Biochemist: The target is nucleoside 2-deoxyribosyltransferase from Alphaproteobacteria: MYDDLKHGKLNGSYGFLAMKFGDTKLEEFASATIKKSCAEDLGYEIQDVRDIAQAGIIDNILREQIRGCKFAIVDLTHDNPGAYWEAGYAEGLGKPVIYICERNKFSEKKTHFDTNHCTTVLWDSSETEHFRDEFVATVRRSLGQ

The starting design is a 63-residue minibinder: PSPEEERLNLEIAEAVWRIGRQLTARGKPLSEFFAIIMYVRDQVRRGNSLQRLLDELLAYIRQ

Backbone model:
Amino acid sequence: MYDDLKHGKLNGSYGFLAMKFGDTKLEEFASATIKKSCAEDLGYEIQDVRDIAQAGIIDNILREQIRGCKFAIVDLTHDNPGAYWEAGYAEGLGKPVIYICERNKFSEKKTHFDTNHCTTVLWDSSETEHFRDEFVATVRRSLGQ
Amino acid sequence: PSPEEERLNLEIAEAVWRIGRQLTARGKPLSEFFAIIMYVRDQVRRGNSLQRLLDELLAYIRQ
């Protein structure tokens, strides 16, 4: 069986997606909208930790993947501490970081977000085209395109 | 960025990774993490010592 562990990565030409796994709605939105729009509208593959084909120490692999990315996308919907650590690492590196959050959850937790430090693009699985337009524009601005 | 800026950015990233994990271990709100990230980056880029900032922040978080 051909080992696909070494062939799924791009050297500095991909975006990194930080999100909590186990939420089917988020995972479907990431696949059908986020990853698709990045590929079709922006020309970037998007990787997340599930795309790492190498077994080993996850923290090292995660940080290498973030170091190699062109930009990061961070979903804030679940207040996932891991997503925050990954965002902080990308911000420390000086990588562009695009924050996203599910619309209802963002409204519910508005007092927990620091609106002075980031722009958050809201997603709703019933409004994919509006998200796509705003998201692509946000990525382009963050990359200076 | 210059090679020196890249080295500094790596040091900042590694420091922020440690800070974030310590904040989580101590149950600190995630909002503090963003504020600390921006503070560390700003201070280091203004020429302040990253090591001094790390020592102070980690000591504070551990209390």

Where do they meet?

Structural biologist: Binder helices 1 and 2 cover a largely helical site. There, the target's Tyr84, Trp85, Tyr89 and Leu93 surround Gly88 and Gly92, with charged Asp59, Arg63, Arg67 and Glu91 nearby. Every structure, gain, loss and tie here is calculated rather than measured. Each design modifies the baseline, meaning the best so far.

Biochemist: What happens with Ala13Val in helix 1 and Arg41Tyr in helix 2?

Structural biologist: Predicted affinity falls sharply. Binder Ala13 nestles against target Tyr89, Gly92 and Leu93, while Arg41 makes a salt bridge and a backbone hydrogen bond to target Glu91. No reliable pose emerges for the variant, so crowding by valine and loss of the charge pair are only plausible causes.

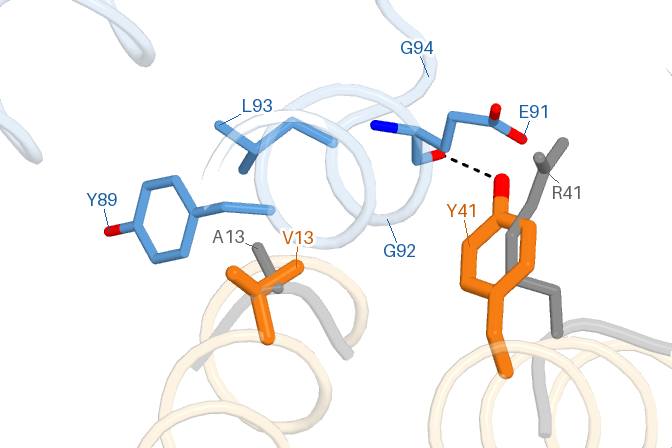
Ala13Val and Arg41Tyr near target Tyr89, Glu91 and Leu93, with old side chains gray, new ones orange and target residues blue. Throughout, dashed lines are the polar contacts of just the one model drawn; the discussion ignores those that don't recur across predictions.

Biochemist: And Trp17Val with Arg41Tyr?

Structural biologist: Computed binding again goes far down. Trp17, on helix 1, spans target Asp59, Arg63, Trp85, Glu86 and Tyr89, a surface valine is probably too small to cover. The variant's placement is uncertain, though, and the shared Arg41Tyr could contribute to both losses.

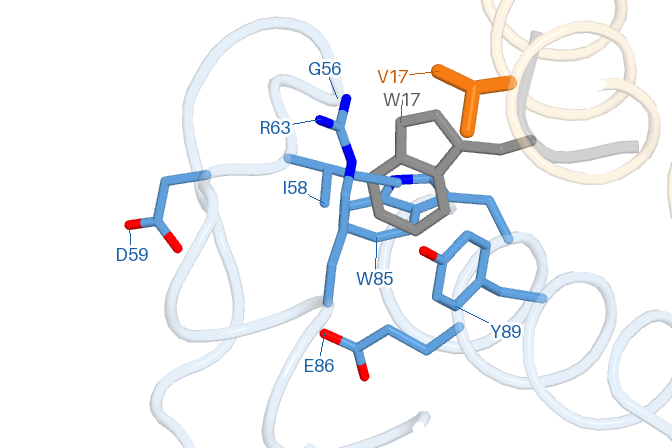
Trp17Val beside target Asp59, Arg63, Trp85, Glu86 and Tyr89.

Biochemist: How about Thr24Pro and Phe34Glu?

Structural biologist: Predicted affinity falls steeply, leaving no dependable pose. Binder Thr24 touches target Pro81 and hydrogen-bonds to Trp85, and binder Phe34 lies against target Tyr84 and Tyr99. Proline may distort helix 1, while glutamate would put a charge against aromatic rings.

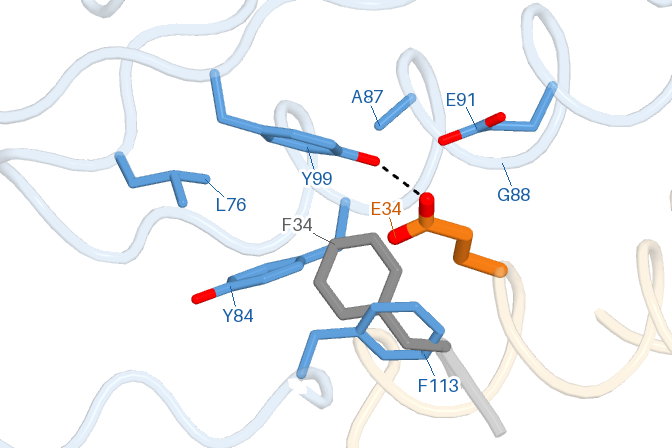
Phe34Glu near target Leu76, Tyr84, Tyr99 and Phe113.

Biochemist: What do Glu14Gly and Leu30Ile do?

Structural biologist: Computed binding goes down. Binder Glu14 forms salt bridges with target Arg63 and Arg67 and a hydrogen bond with Tyr89, whereas glycine only grazes that tyrosine. On helix 2, Leu30 reaches target Asp79, Pro81 and Tyr84, but isoleucine keeps only Tyr84. Either loss could matter.

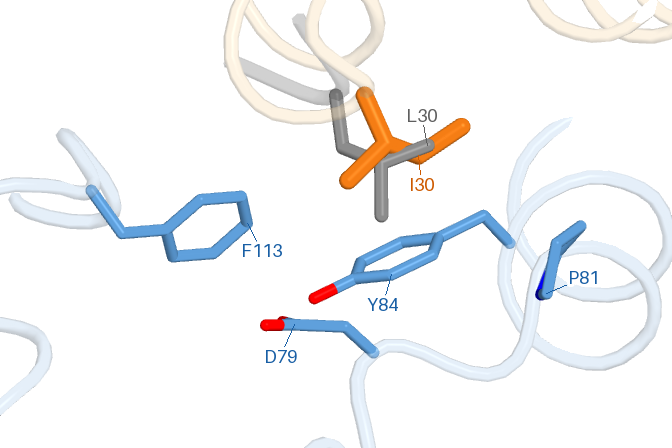
Leu30Ile beside target Asp79, Pro81 and Tyr84.

Biochemist: And Val16Tyr with Gly20Tyr, both in helix 1?

Structural biologist: There is a large fall in predicted affinity. Tyr16 keeps valine's contact with target Gly88 and adds Gly92. Tyr20 rests on target Trp85 and hydrogen-bonds to the Pro81 backbone, replacing glycine's backbone bond to Trp85. However, binder Arg21 loses target Asp59 and Trp85, and binder Trp17 loses target Glu86. The bulky rings seem to displace their neighbors.

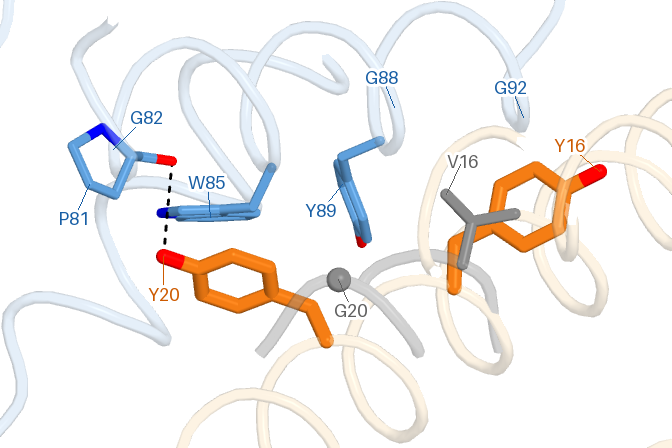
Val16Tyr and Gly20Tyr near target Pro81, Trp85, Gly88 and Gly92.

Biochemist: What about Leu10Lys and Phe33Leu?

Structural biologist: Computed binding goes down heavily, and the binder cannot be placed reliably. Its Leu10 lies against target Arg67, which might repel a lysine. Its Phe33 meets target Tyr84, Trp85 and Gly88, where leucine would offer less surface and no aromatic ring.

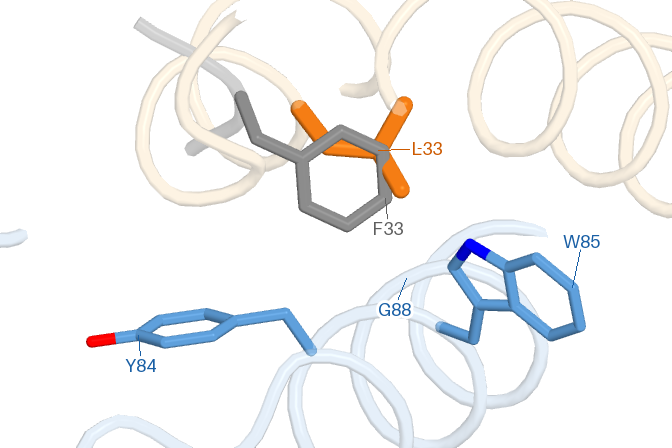
Phe33Leu beside target Tyr84, Trp85 and Gly88.

Biochemist: Suppose the substitutions are Trp17Gln and Leu30Ile?

Structural biologist: Predicted affinity falls a long way. Gln17 touches target Ile58 and Tyr89 and hydrogen-bonds to the Trp85 backbone, but lacks tryptophan's broad coverage. Ile30 trades target Asp79 and Pro81 for Trp85. Binder Glu14 also loses its bridge to target Arg67, and binder Gly20 its bond to target Trp85. Both replacements of Trp17 suggest that the large ring matters, though neither occurs alone.

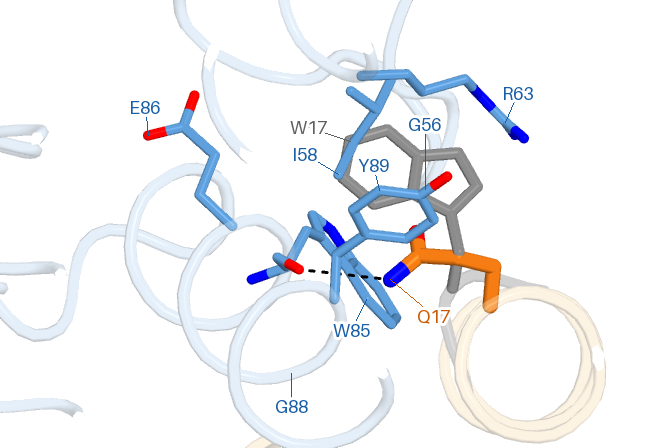
Trp17Gln near target Ile58, Trp85 and Tyr89.

Biochemist: How do Phe33Ala and Ile37Leu fare in helix 2?

Structural biologist: They send computed binding down. Ala33 retains target Trp85 but gives up Tyr84 and Gly88, while Leu37 meets target Trp85 instead of Gly88. Binder Phe34 leaves target Tyr99 for Trp85 and Gly88. The helix appears to repack around the missing ring without fully compensating.

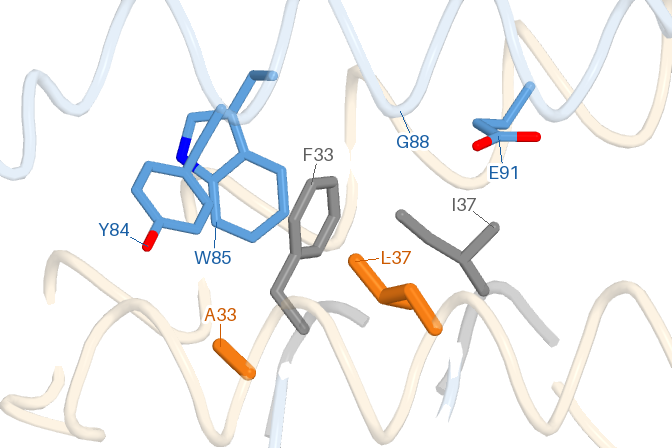
Phe33Ala and Ile37Leu beside target Tyr84, Trp85 and Gly88.

Biochemist: And Glu14Phe with Arg45Tyr?

Structural biologist: Predicted affinity falls greatly, with no trustworthy pose. Phenylalanine cannot reproduce Glu14's salt bridges to target Arg63 and Arg67. Binder Arg45 has no consistent contact in the baseline, so position 14 is the likelier cause, although this pair cannot establish that.

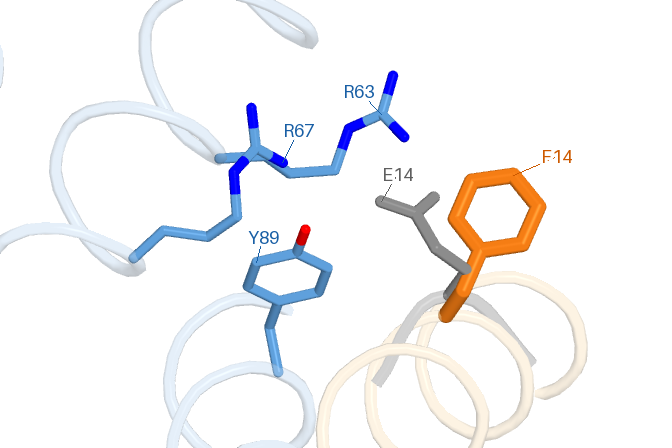
Glu14Phe, with the variant overlaid on the earlier pose, near target Arg63, Arg67 and Tyr89.

Biochemist: What about Asn9Phe and Arg46Asn?

Structural biologist: Predicted affinity rises, and this design becomes the baseline. On helix 1, Phe9 gives up asparagine's hydrogen bond to the target's Leu93 backbone but still lies against that residue, plausibly a better hydrophobic match. Binder position 46 has no lasting contact before or after. Elsewhere, binder Phe34 gains target Leu76 and binder Ile37 gains target Tyr84 and Glu91, while binder Phe33 loses target Gly88. Either substitution could be responsible.

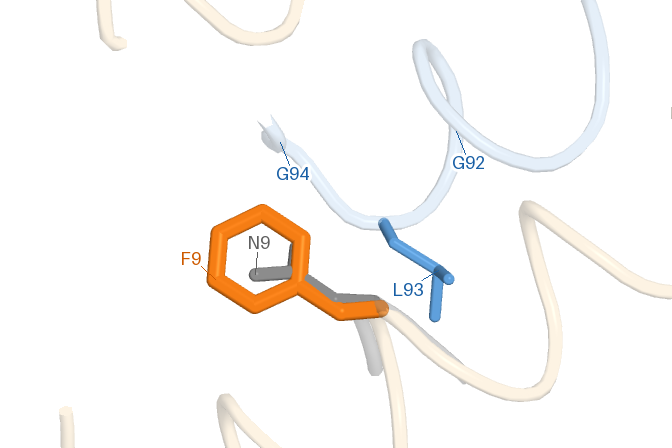
Asn9Phe beside target Gly92, Leu93 and Gly94.

Biochemist: From there, what do Phe9Arg and Glu11Arg do?

Structural biologist: Computed binding is essentially unchanged, so the baseline stays. Arg9 still leans on target Leu93, perhaps using its long aliphatic stem in place of the ring. Binder position 11 makes no stable contact either way, and binder Glu14 loses its bridge to target Arg67 at no evident net cost.

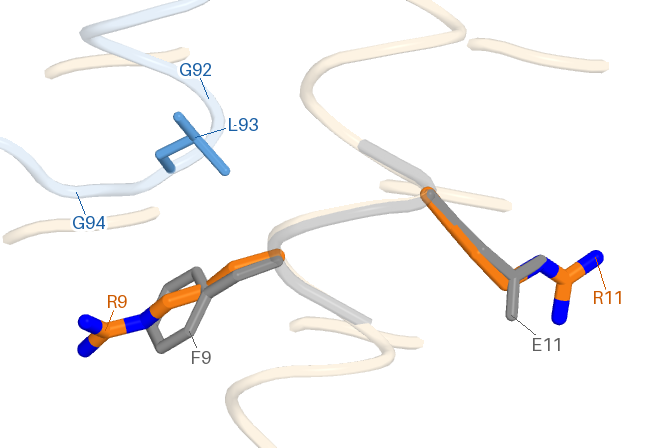
Phe9Arg and Glu11Arg with target Gly92, Leu93 and Gly94.

Biochemist: And Val16His with Phe33Ile?

Structural biologist: Computed binding goes sharply down. His16 keeps target Gly88 and adds Tyr84, while Ile33 keeps target Tyr84 but loses Trp85. Burying a polar ring against the target's glycine may be costly, as may removing an aromatic partner for its tryptophan.

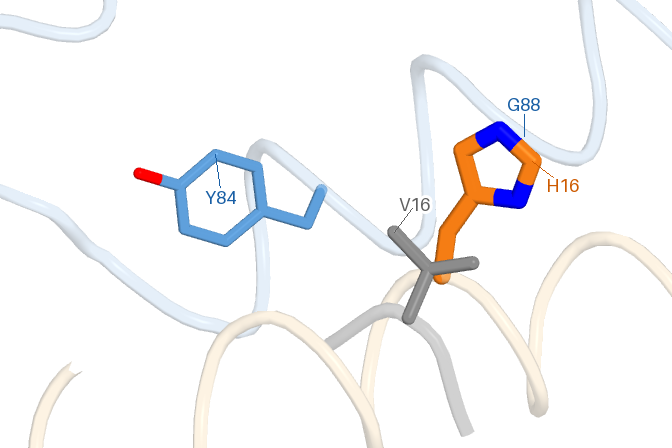
Val16His, with the old binder overlaid on the new pose, beside target Tyr84 and Gly88.

Biochemist: How about Glu14Asp and Val16Ala?

Structural biologist: The fall in predicted affinity is large. Asp14 keeps the bridge to target Arg63 but loses Arg67 and Tyr89, suggesting that reach matters alongside charge. Ala16 still touches target Gly88, yet helix 2 contacts shift, with binder Ile37 losing target Tyr84 and Gly88.

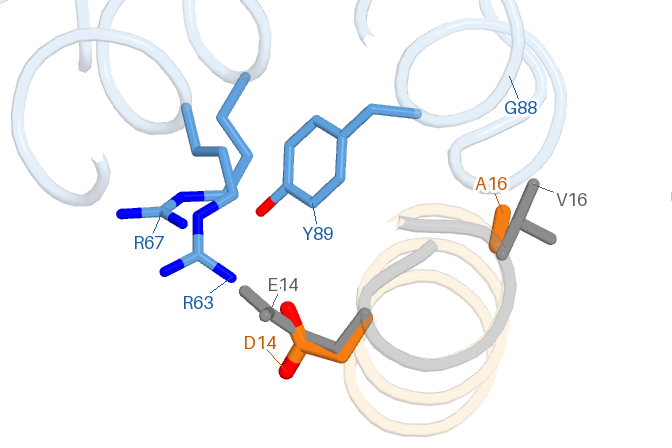
Glu14Asp and Val16Ala near target Arg63, Arg67, Gly88 and Tyr89.

Biochemist: What comes of Ile37Tyr and Arg45Met?

Structural biologist: Computed binding goes far down, and no convincing pose remains. Binder Ile37 fits among target Tyr84, Ala87, Gly88 and Glu91, where tyrosine may be too large. Binder Arg45 only brushes the region around target Glu91, though methionine also removes a potentially helpful charge.

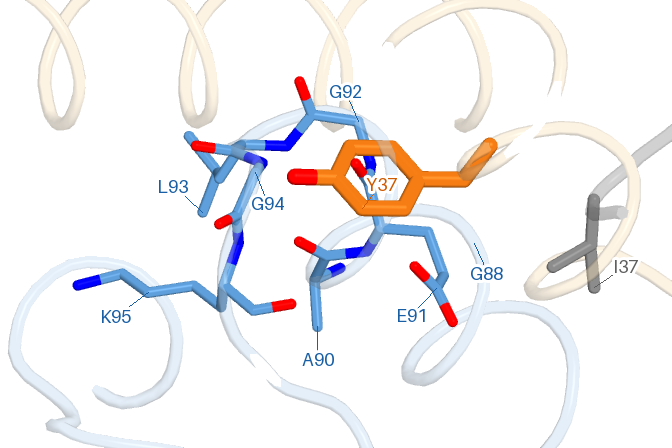
Ile37Tyr, with the variant overlaid on the earlier pose, near target Gly88, Glu91 and Gly92.

Biochemist: And Arg21Gln with Val44Ile?

Structural biologist: Predicted affinity holds about level, and neither is kept. Gln21 stays against target Trp85 but loses the Asp59 salt bridge. On helix 2, Ile44 settles onto target Gly92 and Gly94, which valine only skims. The effects may cancel, or both may be small.

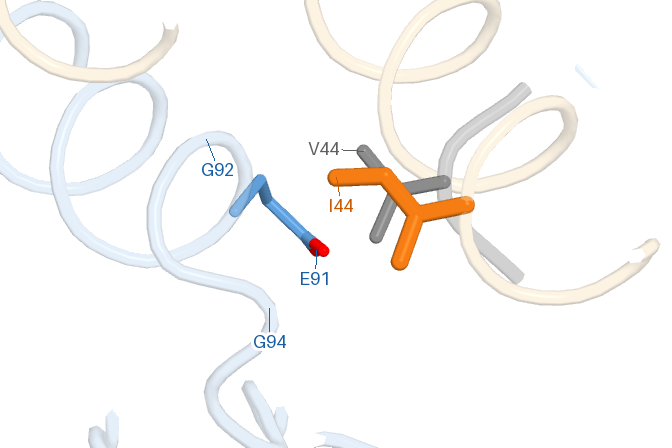
Val44Ile beside target Glu91, Gly92 and Gly94.

Biochemist: What about Asp42Pro in helix 2 and Leu58Glu in helix 3?

Structural biologist: Computed binding goes up, and both enter the baseline. Pro42 loses aspartate's contact with target His117, and binder position 58 has no regular target contact in either form. Binder Arg45 gains a salt bridge to target Glu91 and binder Val44 now rests on target Gly92, although binder Ile37 loses target Tyr84. Proline might reposition the end of helix 2, but the substituted residues' own contacts do not explain the gain.

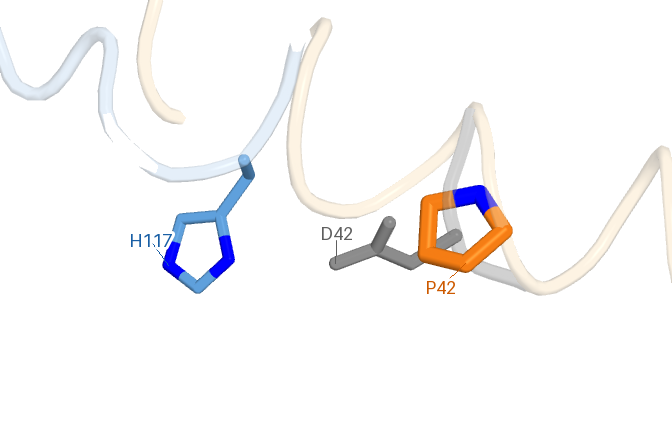
Asp42Pro near target His117.

Biochemist: Which design is best overall?

Structural biologist: The one carrying Asn9Phe, Asp42Pro, Arg46Asn and Leu58Glu, with predicted affinity far above the start: PSPEEERLFLEIAEAVWRIGRQLTARGKPLSEFFAIIMYVRPQVRNGNSLQRLLDELEAYIRQ

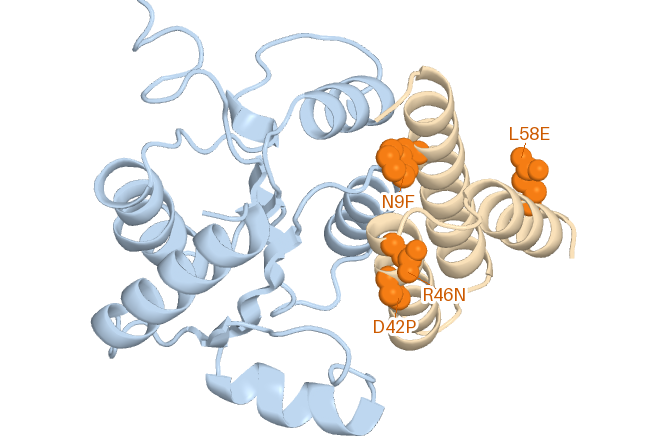
The final complex, with the target pale blue, the binder pale orange and side chains that differ from the start as orange spheres.

Biochemist: So what does this target want from a binder?

Structural biologist: The predictions favor aromatic Trp17, Phe33 and Phe34, alongside Leu30, against the target's aromatic patch. They favor compact Ala13, Val16, Gly20 and Ile37 where the helices approach closely, and a side chain at position 9 that can cover target Leu93. Around that core, they favor Glu14 facing target Arg63 and Arg67, and Arg41 and Arg45 facing target Glu91.

Because the substitutions come in pairs, these individual preferences are inferences. Binder positions 9, 11, 21 and 44 appear to tolerate some change. The predictions argue against shrinking the aromatic residues, adding bulk at 13, 16, 20 or 37, putting charge at 34, and shortening or neutralizing Glu14.